Interviewer: Which surface of the target does the binder cover?

Designer: A largely helical stretch near the C-terminus of a CopG family ribbon-helix-helix protein from the DPANN group, where nonpolar side chains lie beside charged ones. All structures and binding outcomes here are computed, not measured.

Interviewer: The target sequence is: MTVTVGARIPDQLLKDVEYLAKENHTDKSKVIRELLVDAVKARMVDNALEKYAKHEVSLGRAAELANMPLSDFMIVAAQSKKVMHVSLESLETDMKAAK

The starting 85-residue minibinder is: SDELVDKIMDVLRKLKAGMSLDELEEEVEEAFPGYSPDDLKLVQGAISLVLENLGYSNINVDITPNDDGSVNMEVKAISPAEAAQ

A model of the two together, with the target as the first chain:
Amino acid sequence: MTVTVGARIPDQLLKDVEYLAKENHTDKSKVIRELLVDAVKARMVDNALEKYAKHEVSLGRAAELANMPLSDFMIVAAQSKKVMHVSLESLETDMKAAK
Amino acid sequence: SDELVDKIMDVLRKLKAGMSLDELEEEVEEAFPGYSPDDLKLVQGAISLVLENLGYSNINVDITPNDDGSVNMEVKAISPAEAAQ
């Protein structure tokens, strides 16, 4: 199921979207959709990492918030500079609790 | 499974105790033959997270099953000592 939403955007952003559509031999709607998917996913991951780093959620819960498997989220967390002091005890608990 | 997690924790404890990356590759190749690809993804994630916690950078951990059930591990990372140079 897909939906249509409207948003006002700056003129220069529209010009950039049109440029990308022409360069990639596609249309504006596809460019916008793909960019939004990427940006929303990146923001969901960042928010989950921040909550985990602040000890607001478990690692397993953070993976759920980011809409990804625990194993994938652990790799993303390892590549981020936001998760510094993970205890082995908490990691063991999170892995045993994961579904 | 709890058995998989217990094995992972054994490796992670050794890694935190100062295991080198070459030793890590050998340890994983000895401990994880016969595990599924999904299980090996969990091992990769856990090792990657602990390496980050230890201050490594540019971390890439790849555990690949072979046809005979054995595994190959390749870890690429820059240690804190190398990064300070």

Every replacement is in the binder, and the partners we name are the target's. The first step makes p.Met9Gln and p.Leu42Ala. Met9 in helix 1 touches Leu88 and Glu92, and Leu42 in helix 3 touches Met95. What happens?

Designer: Predicted affinity falls sharply, and no reliable pose emerges. Both replacements remove nonpolar surface, which probably matters opposite leucine and methionine.

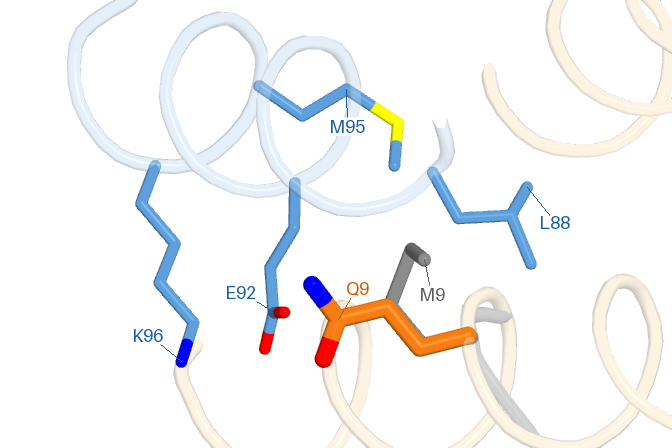
The replacement p.Met9Gln, overlaid on the earlier pose near Leu88, Glu92 and Met95, with the old side chain gray, the new one orange and target residues blue. Dashes in these pictures mark polar contacts in a single prediction; some don't hold up in repeat predictions, and the text doesn't count them.

Interviewer: What about p.Val5Tyr, p.Arg13Glu and p.Leu42Glu? Val5 lies against Glu92, Met95 and Lys96, Arg13 pairs with Glu92, and Leu42 meets Met95.

Designer: They are expected to hurt badly, and the binder's placement is uncertain. Glu13 could repel Glu92, though the three effects cannot be separated.

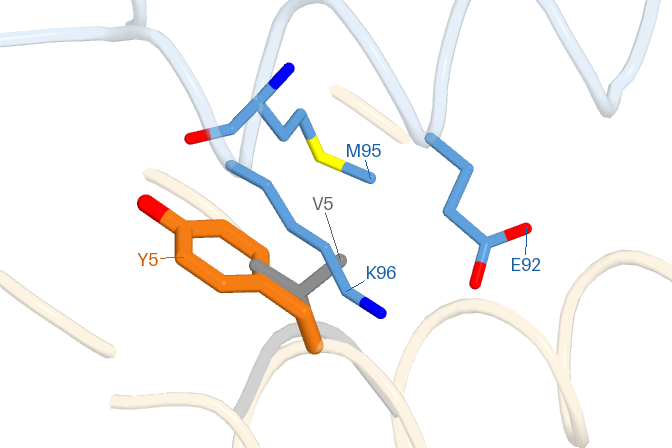
The replacement p.Val5Tyr, overlaid on the earlier pose near Glu92, Met95 and Lys96.

Interviewer: Take p.Val5Glu, p.Glu52Ile and p.Asn53Ser. Val5 has those same partners, while in helix 3 Glu52 touches Ala78 and Asn53 hydrogen-bonds to the Val86 backbone.

Designer: Predicted affinity rises, making this the running best. Glu5 rests against Met95 and Lys96 and forms a salt bridge with Lys99, which the binder's Ser1 and Asp2 now engage too. Ile52 grazes Ala78 and Val83, and Ser53 touches Val86. The pairing with Lys99 may contribute, but no replacement is isolated.

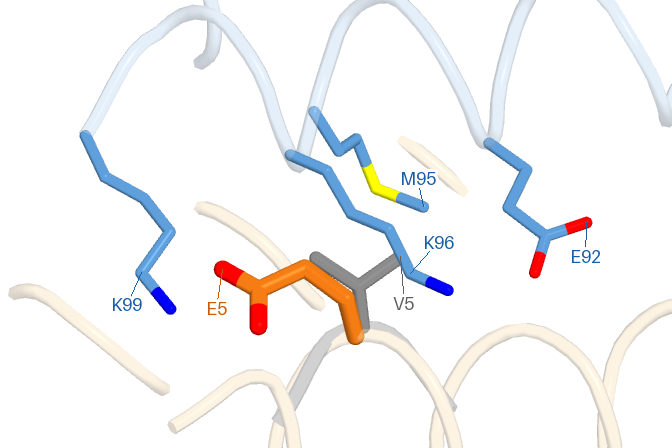
The replacement p.Val5Glu with Glu92, Met95, Lys96 and Lys99.

Interviewer: On that design come p.Tyr35Glu, at a loop position with no lasting target contact, and p.Ile52Lys, where isoleucine grazes Ala78 and Val83.

Designer: The pair is predicted to be beneficial, and both carry forward. Lys52 hydrogen-bonds to the backbone of Ala78, Ser80 and Val83, while Glu35 stays clear of the target. A lysine amine suits exposed carbonyls where a helix ends, so it is the likelier contributor.

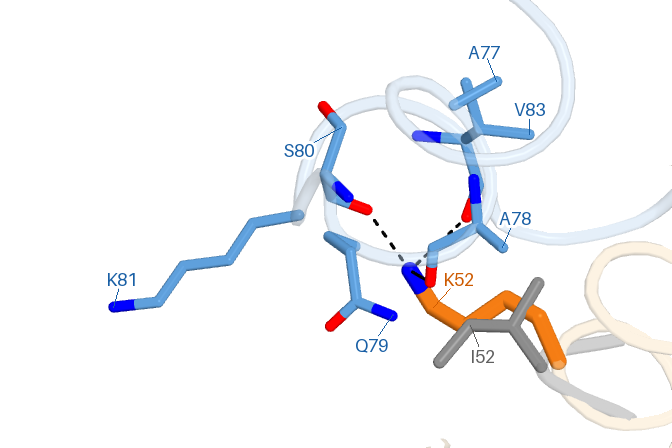
The replacement p.Ile52Lys with Ala78, Ser80 and Val83.

Interviewer: Now p.Glu5Asp, p.Ser48Asp and p.Ile59Gln. Glu5 spans Met95, Lys96 and Lys99, Ser48 brushes Ala78, and the backbone of the binder's loop residue Ile59 bonds to Gln79.

Designer: Predicted affinity falls steeply. Asp5 keeps the Lys99 salt bridge but loses the packing, Asp48 only skims Ile75 and Ala78, and Gln59 loses Gln79. Charge alone may be insufficient at position 5.

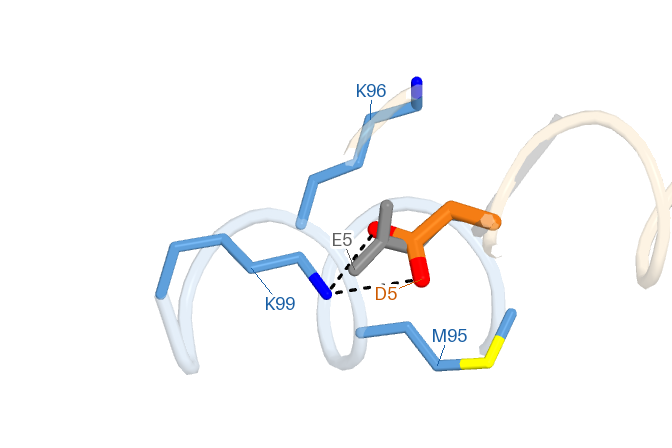
The replacement p.Glu5Asp with Met95, Lys96 and Lys99.

Interviewer: And p.Asp2Asn with p.Leu49Val? Asp2 touches Lys96 and pairs with Lys99. Leu49, in helix 3, sits against Met74, Ala77 and Ala78.

Designer: That is predicted to be strongly deleterious, with no dependable pose. Asparagine lacks the charge, and valine is shorter and less suited to helices. Either could matter.

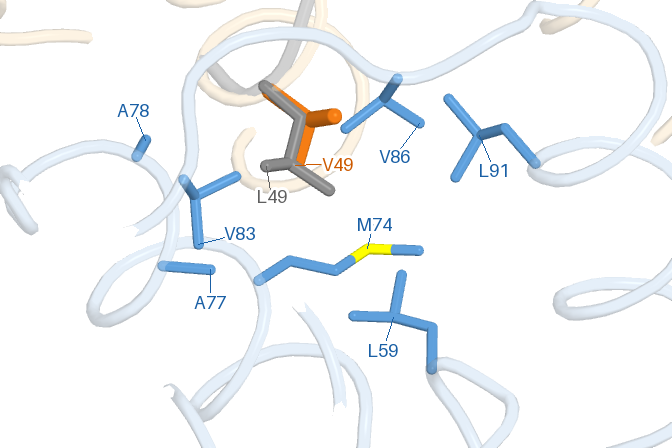
The replacement p.Leu49Val, overlaid on the earlier pose near Met74, Ala77 and Ala78.

Interviewer: How do p.Leu12Phe and p.Ser48Gly fare? Leu12, in helix 1, meets Leu88, and Ser48 brushes Ala78.

Designer: They are expected to hurt. Phe12 meets Leu91 instead, Gly48 still brushes Ala78, and the binder's N-terminal end loses several contacts. The ring may shift helix 1, or glycine may loosen helix 3.

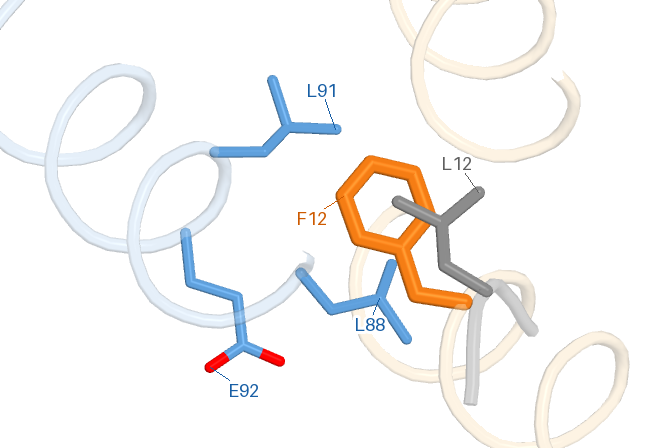
The replacement p.Leu12Phe with Leu88, Leu91 and Glu92.

Interviewer: Then p.Glu5Val and p.Ser53Asn restore two starting residues. Glu5 spans Met95, Lys96 and Lys99, and Ser53 engages His85 and the Val86 backbone.

Designer: The change is predicted to be neutral, so the running best stands. Val5 keeps Met95 and Lys96, and Asn53 bonds to the Val86 backbone. Pairing with Lys99 is lost, while the binder's Lys52 gains Lys82 and Met84. That pairing therefore seems dispensable when other contacts compensate.

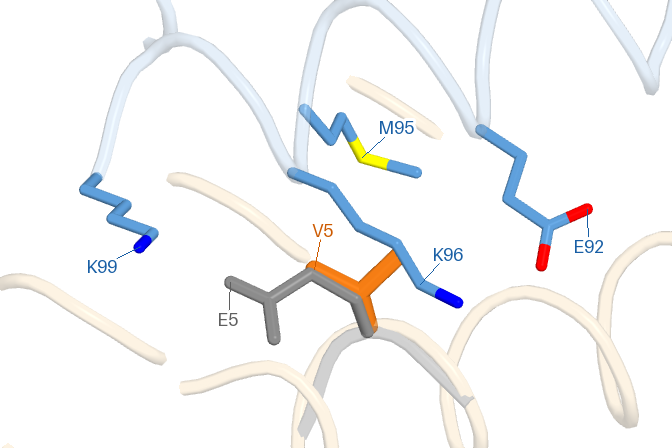
The replacement p.Glu5Val with Met95, Lys96 and Lys99.

Interviewer: Consider p.Asp2Pro and p.Leu42Glu. Asp2 contacts Lys96 and Lys99, and Leu42 lies against Met74 and Met95.

Designer: Predicted affinity falls. Pro2 holds no target contact, and Glu42 trades both methionines for a salt bridge with Lys99. An exposed ion pair probably cannot repay the lost nonpolar packing.

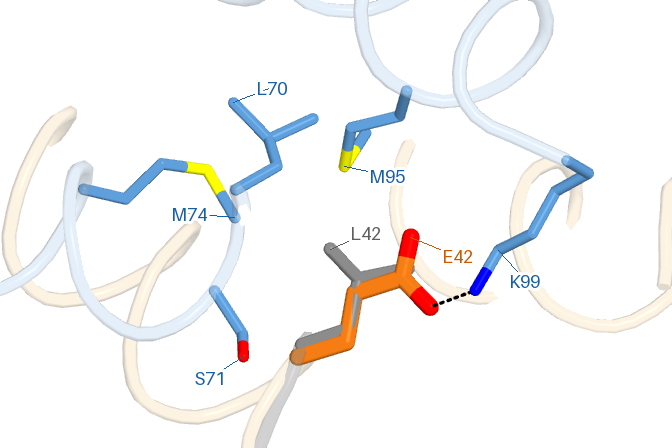
The replacement p.Leu42Glu with Met74, Met95 and Lys99.

Interviewer: What of p.Asp2Tyr, p.Glu5Gln and p.Ile59Ser? Both acids pair with Lys99, and Ile59 bonds to Gln79.

Designer: Together they are expected to hurt greatly. Tyr2 disengages, Gln5 touches Lys96 and bonds to the Met95 backbone, and Ser59 hardly reaches Gln79. The binder's Asp6 also loses its Lys96 salt bridge. Removing both acids plausibly weakens attraction to the lysines.

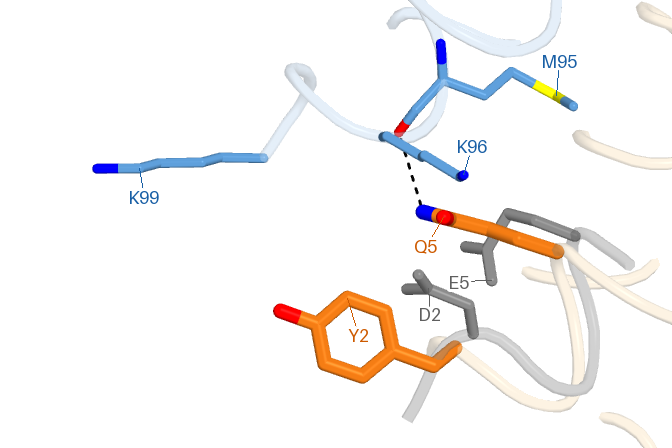
The replacements p.Glu5Gln and p.Asp2Tyr with Met95, Lys96 and Lys99.

Interviewer: This step has p.Asp2Glu, p.Met9Ile and p.Ala84Glu. Asp2 contacts both lysines, Met9 spans Leu88, Glu92 and Met95, and the binder's Ala84 sits off the interface in helix 4.

Designer: There is a large fall in predicted affinity. Glu2 keeps only Lys96, Ile9 loses Leu88, and Glu84 finds no partner. Charge and nonpolar character survive at positions 2 and 9, so length and shape may be what count.

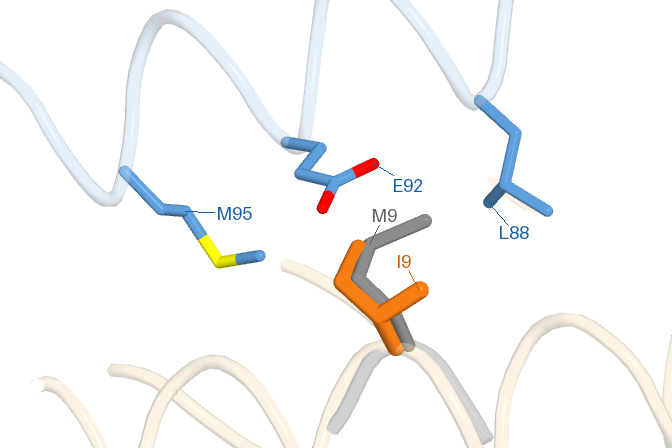
The replacement p.Met9Ile with Leu88, Glu92 and Met95.

Interviewer: Suppose we make p.Arg13Met, p.Leu42Val and p.Leu49Met. Arg13 pairs with Glu92, Leu42 meets both methionines, and Leu49 touches Met74, Ala77 and Ala78.

Designer: The set is predicted to be highly deleterious, and the pose is unresolved. Met13 cannot form a salt bridge, and the other two may fit less closely than leucine.

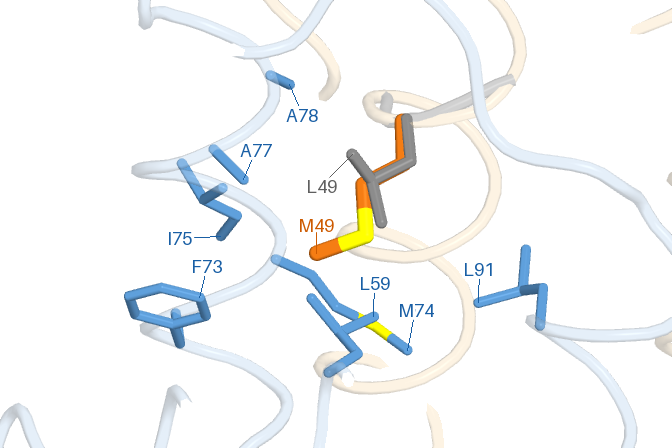
The replacement p.Leu49Met, overlaid on the earlier pose near Met74, Ala77 and Ala78.

Interviewer: Next are p.Gly45Ala and p.Asp67Ala. Gly45, in helix 3, lightly touches Ser71, Met74 and Ile75, and the binder's Asp67 lies in a loop off the interface.

Designer: These are expected to help, and both enter the running best. Ala45 nestles against all three partners, while Ala67 makes no lasting contact. Nearby, the binder's Leu49 gains Val86 and Lys52 shifts toward Lys82 and Met84. The added methyl probably fills a small gap and steadies the helix, though Ala67 could also contribute.

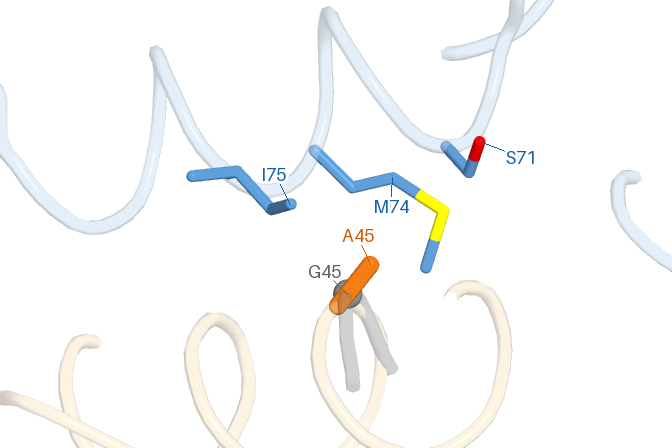
The replacement p.Gly45Ala with Ser71, Met74 and Ile75.

Interviewer: From there, what do p.Leu12Tyr and p.Leu49Phe do? Leu12 meets Leu88, and Leu49 now touches the target's Leu59, Met74, Ala77 and Val86.

Designer: Predicted affinity falls a long way. Tyr12 keeps Leu88 and Phe49 loses only Ala77, but the binder's Ser1 and Asp2 lose their partners. The rings may alter how the binder seats.

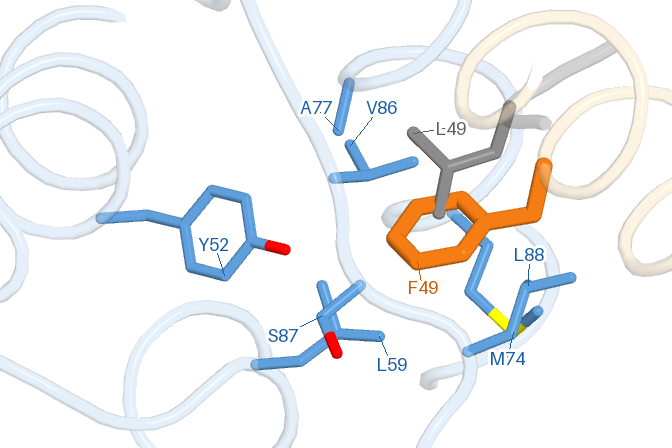
The replacement p.Leu49Phe with the target's Leu59, Met74, Ala77 and Val86.

Interviewer: How about p.Asp2Leu, p.Met9Phe and p.Ser48Ile? Asp2 contacts the lysines, Met9 spans Leu88, Glu92 and Met95, and Ser48 brushes Ala78.

Designer: They are expected to hurt severely. Leu2 disengages, Phe9 swaps Leu88 for Leu91, and Ile48 settles against Ala78. The binder's Glu5 and Ile8 both lose Met95, suggesting that helix 1 is displaced.

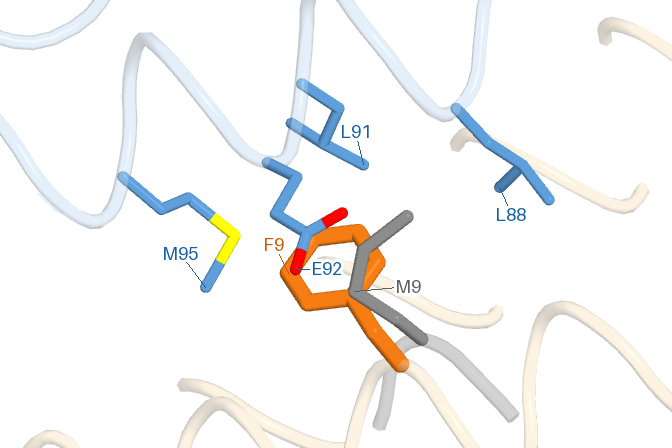
The replacement p.Met9Phe with Leu88, Leu91, Glu92 and Met95.

Interviewer: In helix 1 we have p.Glu5Gly, p.Ile8Val and p.Leu12His. Glu5 spans Met95 and the lysines, Ile8 touches Met95, and Leu12 meets Leu88.

Designer: The predicted effect is strongly deleterious. Val8 and His12 keep their partners, but Gly5 only skims Glu92 and Met95, and the binder's Met9 loses Met95. Thinner coverage of that methionine and a floppier helix are plausible causes.

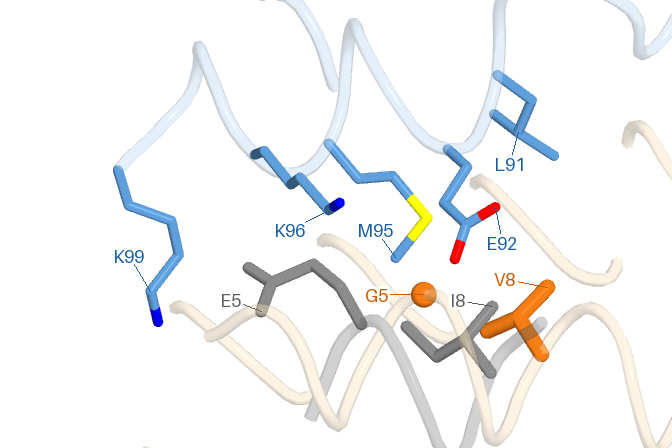
The replacements p.Glu5Gly and p.Ile8Val with Glu92, Met95, Lys96 and Lys99.

Interviewer: And p.Ile8Phe, p.Leu49Lys and p.Lys52Met? Ile8 touches Met95, Leu49 sits in its nonpolar patch, and Lys52 touches Ala78 and Met84 and bonds to the Ser80 and Lys82 backbone.

Designer: Predicted affinity falls drastically, leaving no trustworthy pose. Lys49 would put charge among nonpolar groups, Met52 cannot donate those bonds, and Phe8 may crowd.

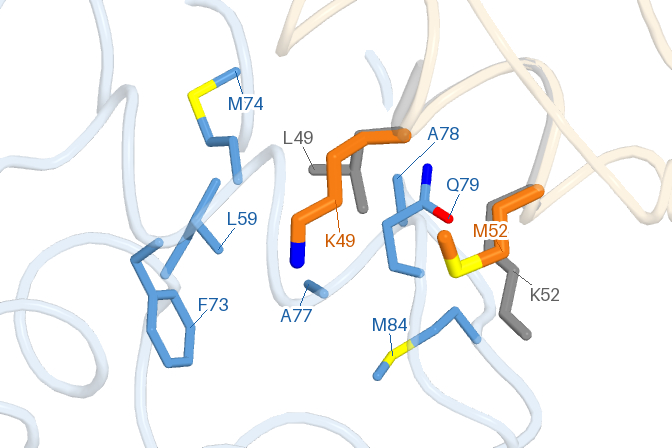
The replacements p.Leu49Lys and p.Lys52Met, overlaid on the earlier pose near Met74, Ala77, Ala78 and Met84.

Interviewer: Take p.Asp6Tyr, p.Met9Lys and p.Arg13Tyr. Asp6 pairs with Lys96 but lies near the like-charged Glu92, Met9 spans Leu88 to Met95, and Arg13 pairs with Glu92.

Designer: This is expected to hurt heavily, and the binding geometry is in doubt. Any relief from repulsion seems outweighed by losing two salt bridges and putting charge beside Leu88.

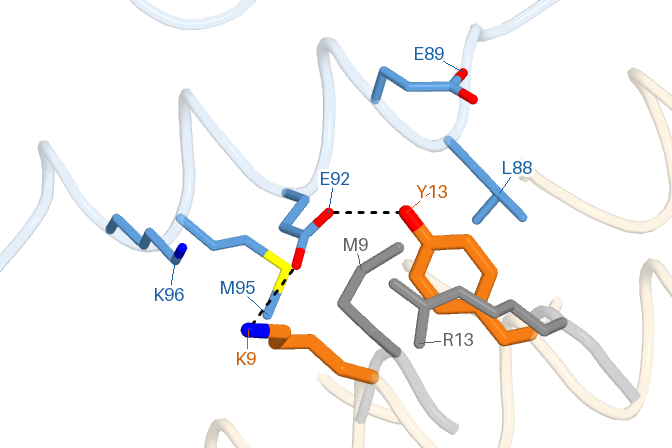
The replacements p.Met9Lys and p.Arg13Tyr, overlaid on the earlier pose near Leu88, Glu92 and Met95.

Interviewer: What about p.Lys16Arg, p.Leu49Tyr and p.Lys52Tyr? Lys16 touches Leu88 and bonds to the Val86 backbone, Leu49 occupies the patch around Met74, and Lys52 bonds to the Ser80 and Lys82 backbone.

Designer: They are predicted to be very deleterious, without a credible pose. Tyrosine may be too bulky at 49 and a poor substitute for the amine at 52. Arginine's share is unknown.

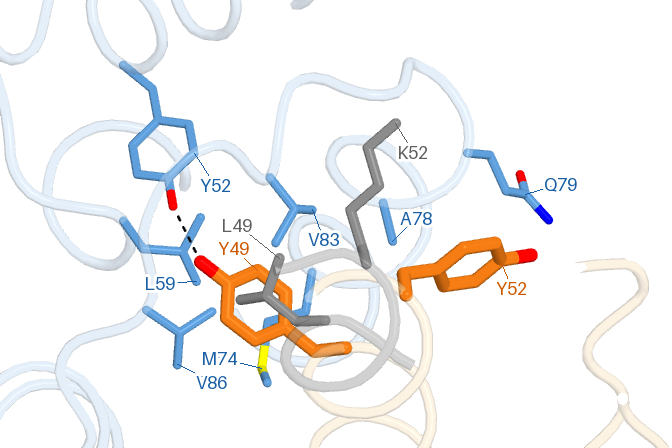
The replacements p.Leu49Tyr and p.Lys52Tyr, overlaid on the earlier pose near Met74, Ala78 and Val86.

Interviewer: Which design is best overall?

Designer: The one carrying p.Val5Glu, p.Tyr35Glu, p.Gly45Ala, p.Glu52Lys, p.Asn53Ser and p.Asp67Ala. Its predicted affinity is far above the starting design's, and its interface is confidently modelled.

The final sequence is: SDELEDKIMDVLRKLKAGMSLDELEEEVEEAFPGESPDDLKLVQAAISLVLKSLGYSNINVDITPNADGSVNMEVKAISPAEAAQ

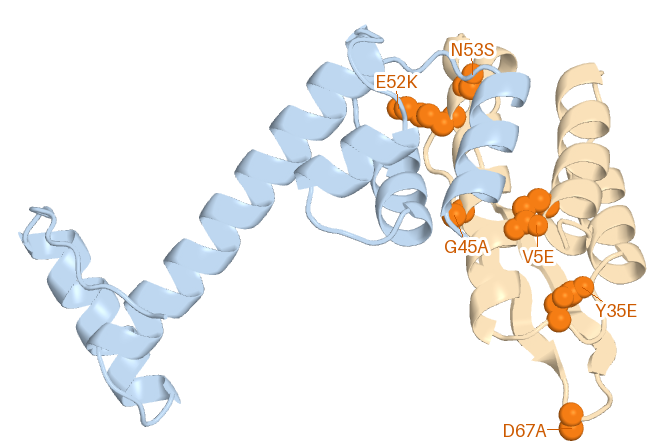
The final complex, with the target pale blue, the binder pale orange and side chains that differ from the start as orange spheres.

Interviewer: So what does this target want from a binder?

Designer: The predictions favor nonpolar side chains of moderate size on two binder helices. Ile8, Met9 and Leu12 cover the target's Leu88 and Met95, while Leu42, a small Ala45 and Leu49 cover the surface around Met74.

At the edges, they favor Asp2 and Asp6 facing Lys99 and Lys96, Arg13 facing Glu92, and Lys16 and Lys52 bonding to the target's backbone. Binder positions 5 and 53 accept either glutamate with serine or valine with asparagine.

They disfavor aromatic rings at binder positions 8, 9, 12 and 49, charge at 9, 42 and 49, and shortening of the nonpolar side chains. Because replacements always come in groups, these preferences remain inferences about any single position.